Our target was a DnaA/Hda family protein from Lactobacillaceae.

Target sequence: MMNNDHLKMILVRGENYEFRERLINQAFDTGVTIVEVEQFMEDYEASQRGGQVGAQKFKDRYDDYDVLVIENLEQLAGNRAKLQEKLFDRVYARSHAGKLTVLSGNAAFIIAGESEEYLQMLSLGKNIFVG

Starting minibinder: MKEFEFYFVSKDGKLFKAVPMKPRFPNGSPLVRIIEASFDPEKGLAYVKVEDIKTGEKKTEVYKLEEQ

Computed backbone of the complex, before any changes:
Amino acid sequence: MMNNDHLKMILVRGENYEFRERLINQAFDTGVTIVEVEQFMEDYEASQRGGQVGAQKFKDRYDDYDVLVIENLEQLAGNRAKLQEKLFDRVYARSHAGKLTVLSGNAAFIIAGESEEYLQMLSLGKNIFVG
Amino acid sequence: MKEFEFYFVSKDGKLFKAVPMKPRFPNGSPLVRIIEASFDPEKGLAYVKVEDIKTGEKKTEVYKLEEQ
Repeated sequence: MMNNDHLKMILVRGENYEFRERLINQAFDTGVTIVEVEQFMEDYEASQRGGQVGAQKFKDRYDDYDVLVIENLEQLAGNRAKLQEKLFDRVYARSHAGKLTVLSGNAAFIIAGESEEYLQMLSLGKNIFVG
Repeated sequence: MKEFEFYFVSKDGKLFKAVPMKPRFPNGSPLVRIIEASFDPEKGLAYVKVEDIKTGEKKTEVYKLEEQ
């Protein structure tokens, strides 16, 4: 639910992974945790096997990072709409708690079958193009 | 949807804000995907190509650059 038109979220877009990583590391002194989106997906799937306790541990882990960076976001294809939802659930929870999330990937984040909701959510953050 | 806020970072690390030259979506923006983006700091301009996901219409929007 988005009543304020903004999230505490930055989108870093560029084809060069090393340039994105350098920008992110230079922008933040400490407290940066970088997680590949594939690792986020694996962690979510593993959490489902842990029942309510596993699900809560997943949320607590990802919500506790000071600055969370999710890399290679383009790997969330449109056929992974549920995972897109779960990622943005964490972004919303983190933003409500005053915590920044950085979503990083190629310039276009081209994902076949992008949902309207996903596109709307991407517009709620600041978009930074590198390169 | 809400208008995107665009920024550009050069290879030497300079940060620019892309400022609209005129309102682009005054009555609510269409749903667009970003196809590509580029900027020319010497001309002070940025170019963002978008596609309306419902119509397939593509266009390149031009922005002024303001160094931050």

Every structure and outcome here was computed, not measured.

## Mutant 1: F4R

We begin with F4R, which raised predicted binding and gave us a new parent. In the binder's opening loop, Phe4 had rested against the target's Leu122, Ser123 and Asn127, whereas arginine only grazed Ser123 and Leu124. Binder Ile34 gained contact with target Arg13, but binder Lys2 lost hydrogen bonds, so the contacts did not readily explain the gain.

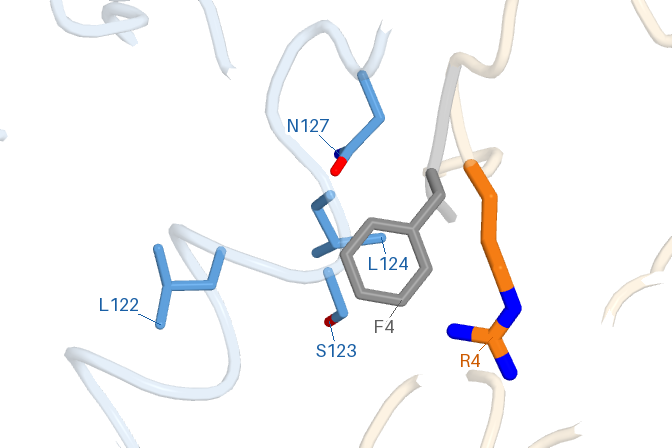
F4R beside target Leu122, Ser123, Leu124 and Asn127, with the old side chain gray, the new one orange and target residues blue. Throughout, dashed lines are the polar contacts of just the one model drawn; the text goes by what most predictions agree on, which may be fewer bonds.

## Mutant 2: F8R

Put simply, F8R made the modelled binder stick less tightly. Phe8, on its first strand, had leaned on target Phe129. With arginine there was no reliable pose to inspect, though a charge probably suited that aromatic partner poorly.

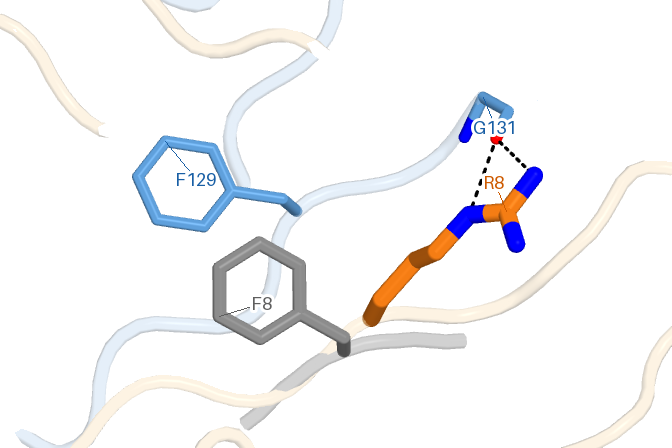
F8R near target Phe129 and Gly131.

## Mutant 3: F6V

F6V yielded a binder predicted to be about equal to the parent, which we kept. On the first strand, valine gave up phenylalanine's contact with target Asn127 but still reached Phe129, suggesting that a smaller hydrophobic group sufficed.

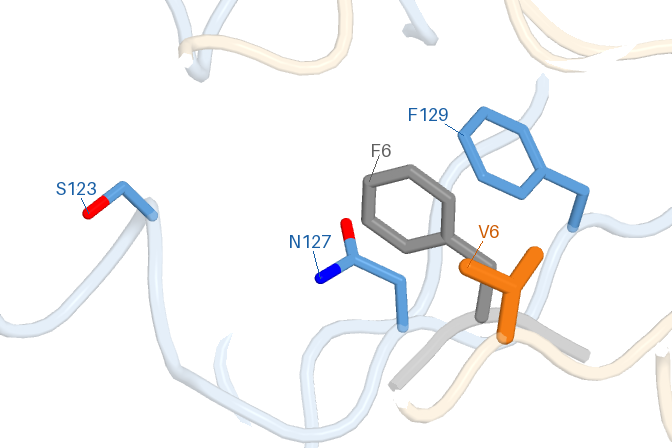
F6V with target Ser123, Asn127 and Phe129.

## Mutant 4: K2M/R33W

According to the model, K2M/R33W decreased binding. Methionine lost the binder's light touch on target Asn4. On the third strand, Arg33 had lain against target Ile110, while the bulky tryptophan merely brushed Phe109, Ile110, Ile111 and Ser123. Neither mutation could be blamed alone.

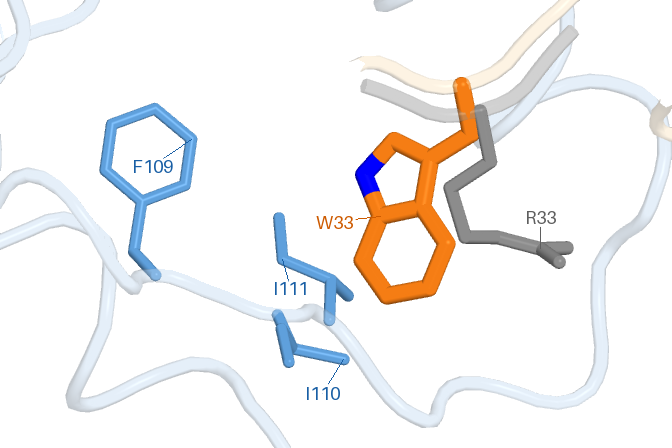
R33W near target Phe109, Ile110 and Ile111, with the old binder laid onto the new pose.

## Mutant 5: E5A

E5A was a predicted loss for binding. Just before the first strand, binder Glu5 had touched target Lys126 and made a backbone hydrogen bond with Asn127. The mutant could not be placed with confidence; perhaps alanine was too short to support that arrangement.

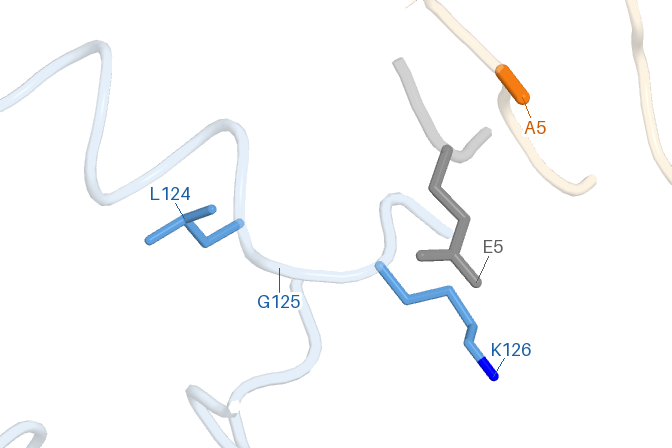
E5A beside target Leu124, Gly125 and Lys126.

## Mutant 6: R4Q

With R4Q, computed binding dropped. Glutamine settled against target Ser123, which arginine had only skimmed, so closer contact was no guarantee of improvement. Since arginine outperformed both phenylalanine and glutamine, its positive charge may have mattered.

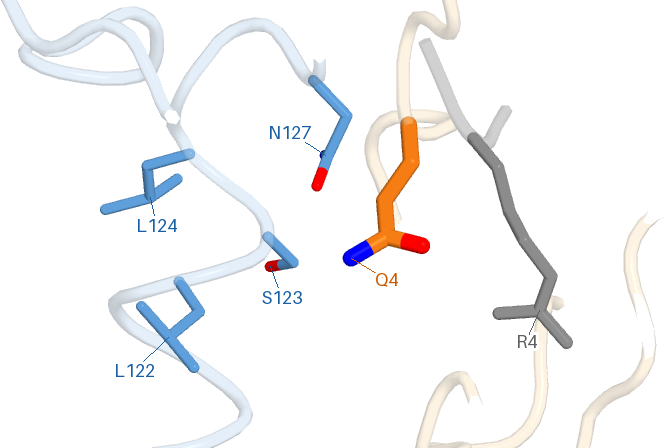
R4Q with target Leu122, Ser123, Leu124 and Asn127.

## Mutant 7: Y7F/V9I

Y7F/V9I loosened the binder's predicted grip. On its first strand, Phe7 kept tyrosine's contacts with target Lys126 and Ile128, while Ile9 added contacts with target Leu23, Ile128 and Val130. Both kept their backbone pairing, but binder Glu5 lost its bond to target Asn127. That may have outweighed the extra packing, though neither mutation was tested alone.

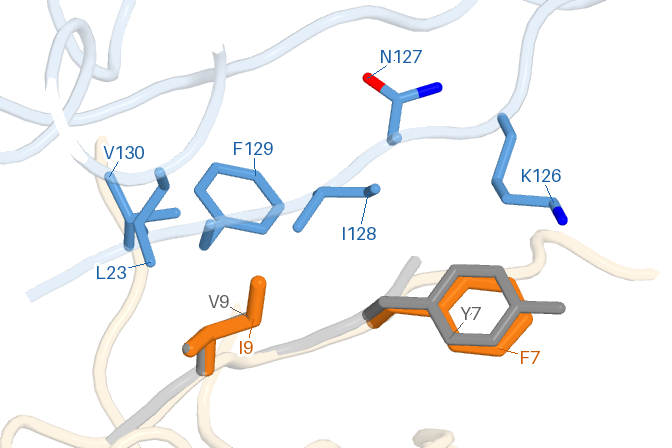
Y7F/V9I along target Lys126 to Val130, with Leu23 nearby.

## Mutant 8: F6I

F6I produced a binder computed to be roughly equivalent to the parent, so Phe6 stayed. Like valine, isoleucine held on to target Phe129 and let go of Asn127. Again, this position appeared not to need a ring.

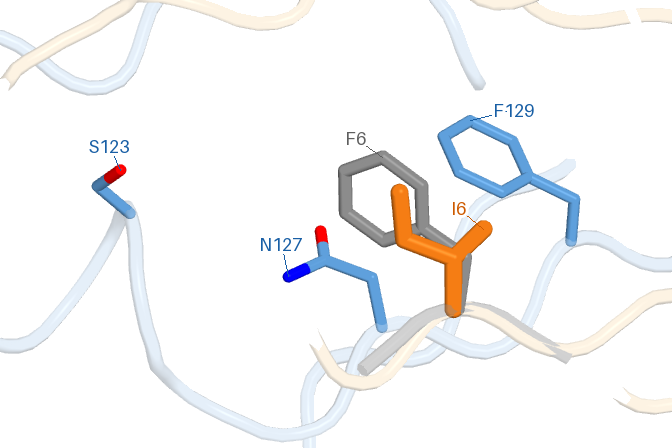
F6I with target Ser123, Asn127 and Phe129.

## Mutant 9: E5Q

In the model, E5Q increased binding, and this mutant became the parent. Glutamine preserved the backbone bond to target Asn127, although contact with Lys126 lapsed. Removing a negative charge beside a lysine was no obvious advantage, and the contacts left the gain unexplained.

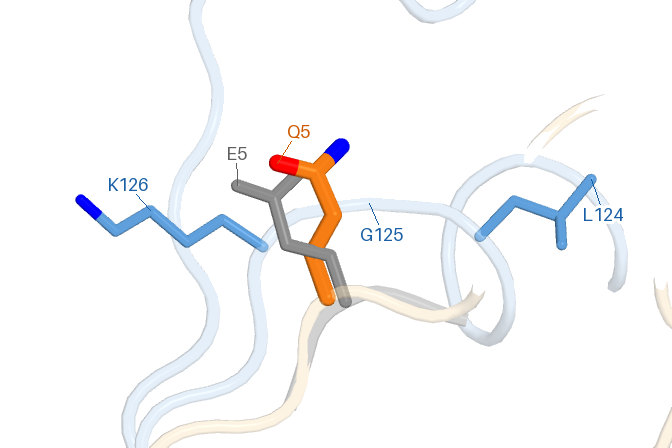
E5Q beside target Leu124, Gly125 and Lys126.

## Mutant 10: K11W/A37M

K11W/A37M was a large loss for predicted binding. The binder's loop residue Lys11 had rested on target Phe19, and its third-strand Ala37 on target Phe129. Both replacements added bulk, but without a trustworthy pose, crowding remained a guess.

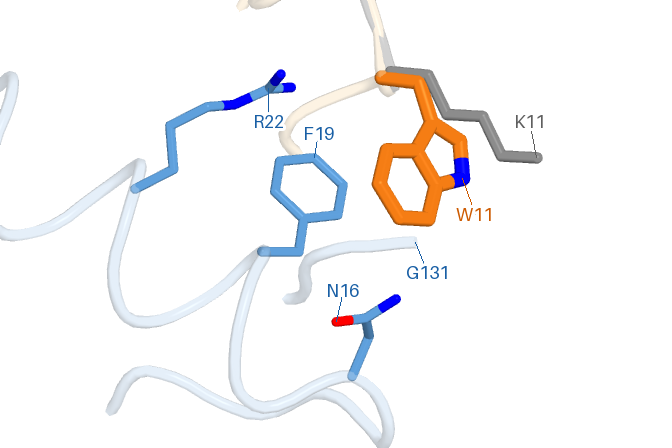
K11W among target Asn16, Phe19, Arg22 and Gly131.

## Mutant 11: I53V/K59R

Next came I53V/K59R; modelled binding rose, and both mutations were carried forward. In a binder loop, the smaller Val53 retained contact with target Leu119 but left Glu116. Position 59, on the fifth strand, had no stable contact before or after. Elsewhere, hydrogen bonds appeared from binder Arg4 and Val32 to target Ser123, and from binder Lys11 to target Arg22. These may have helped, but neither mutation earned separate credit.

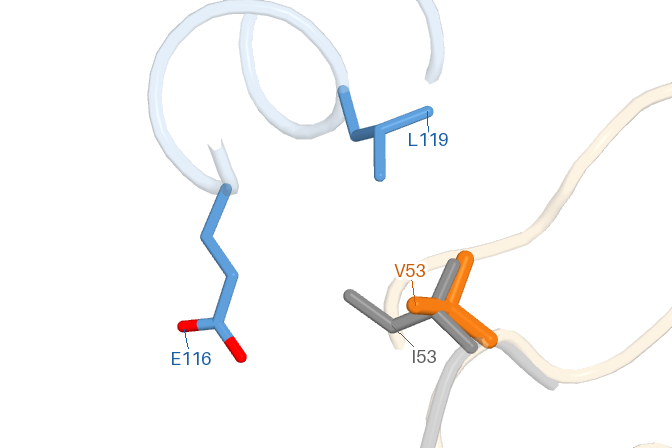
I53V near target Glu116 and Leu119.

## Mutant 12: F8L

F8L made the binder stick far less tightly in the prediction. Leucine still touched target Phe129, but binder Gln5 lost its backbone bond to target Asn127, and binder Tyr7 its contact with target Lys126. With arginine also unfavorable, the flat ring of Phe8 seemed important for seating the strand.

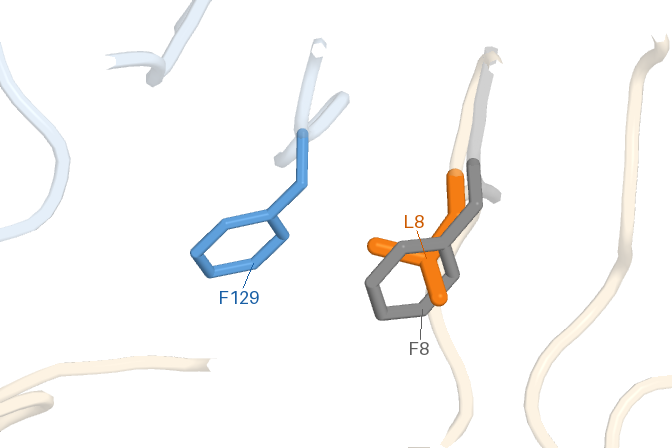
F8L against target Phe129.

## Mutant 13: A37M

A37M alone yielded a looser predicted binder. Methionine, like alanine, met target Phe129, and binder Phe39 joined it, but binder Phe6 lost its contact there. Hydrogen bonds to target Ser123 and Arg22 also disappeared. The longer side chain plausibly crowded an already occupied patch.

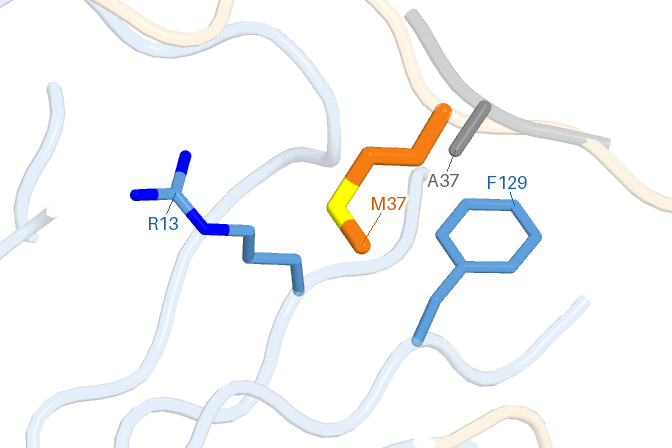
A37M near target Arg13 and Phe129.

## Mutant 14: K11Q

According to the model, K11Q left binding essentially unaffected, and the parent stood. Glutamine still lay against target Phe19, although the backbone bond to Arg22 went missing. Its methylene groups may have substituted for lysine's, making the charge dispensable.

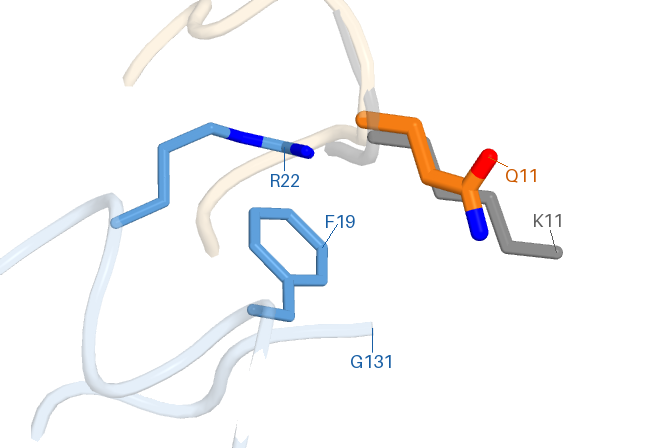
K11Q with target Phe19, Arg22 and Gly131.

## Mutant 15: A18G

A18G was a computed gain for binding and entered the parent. Neither residue at this second-strand position made lasting contact with the target. However, binder Lys11 now reached target Gly131, and binder Phe39 reached target Val130 and Gly131. Removing the methyl group may have let the fold adjust.

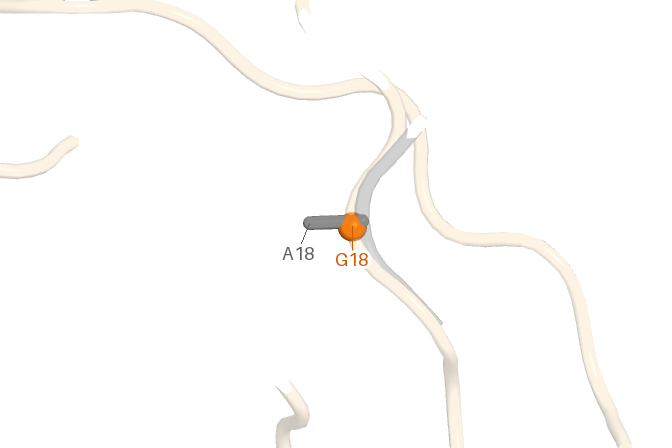
A18G, with no target residue close enough to draw.

## Mutant 16: K2Q

With K2Q, predicted binding held about steady, so the parent kept Lys2. Glutamine maintained this loop's contact with target Leu124 but gave up the salt bridge to Asp5, which apparently contributed little.

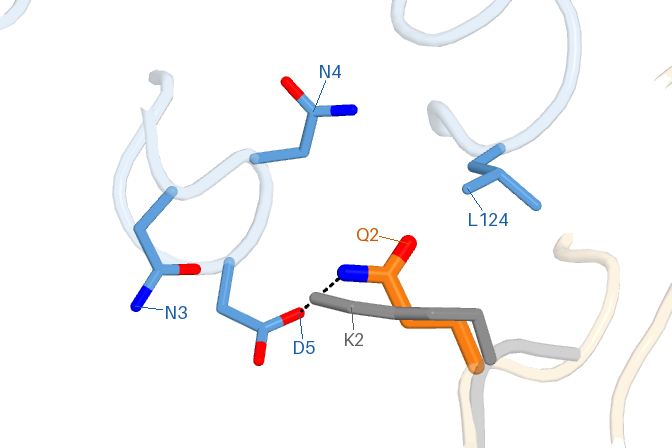
K2Q near target Asn3, Asn4, Asp5 and Leu124.

## Mutant 17: Q5Y

Put simply, Q5Y greatly weakened modelled binding. In this parent, Gln5 touched target Lys126 and paired with the backbone of Asn127; tyrosine sustained neither interaction. The binder's hydrogen bonds to target Ser123 vanished too. Taken with alanine and glutamate, this suggested a preference for a slender, polar, neutral side chain.

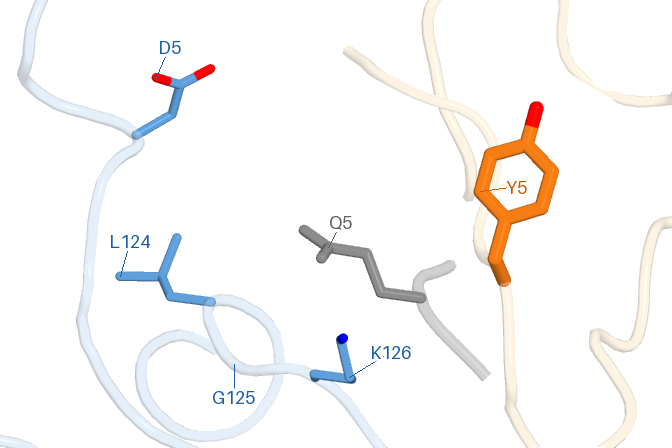
Q5Y beside target Asp5, Leu124, Gly125 and Lys126.

## What the predictions favored

The best design carried F4R/E5Q/A18G/I53V/K59R. It was predicted to bind far better than the start, with a confidently modelled interface.

Final sequence: MKERQFYFVSKDGKLFKGVPMKPRFPNGSPLVRIIEASFDPEKGLAYVKVEDVKTGEKRTEVYKLEEQ

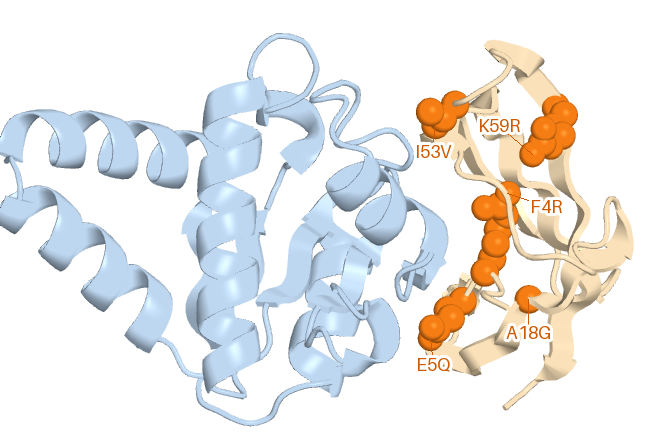
The final complex, with the target pale blue, the binder pale orange and the mutated side chains as orange spheres.

So what did this target want? The predictions favored a binder whose residues 5, 7 and 9 paired, backbone to backbone, with target Asn127, Phe129 and Gly131. Binder Phe6, Phe8, Ile34 and Ala37 gathered around the target's Phe129. In that cluster, position 8 did best with phenylalanine and position 37 with little alanine, while position 6 accepted smaller hydrophobic residues.

Around this core, the predictions favored a binder with arginine at 4, glutamine at 5, glycine at 18, and Val53 together with Arg59. Its lysines at 2 and 11 could each give way to glutamine. The changes to avoid were arginine or leucine at 8, alanine or tyrosine at 5, methionine at 37 and glutamine at 4, along with the pairs K2M/R33W, Y7F/V9I and K11W/A37M. Above all, added bulk brought no predicted benefit when existing hydrogen bonds were lost along with it.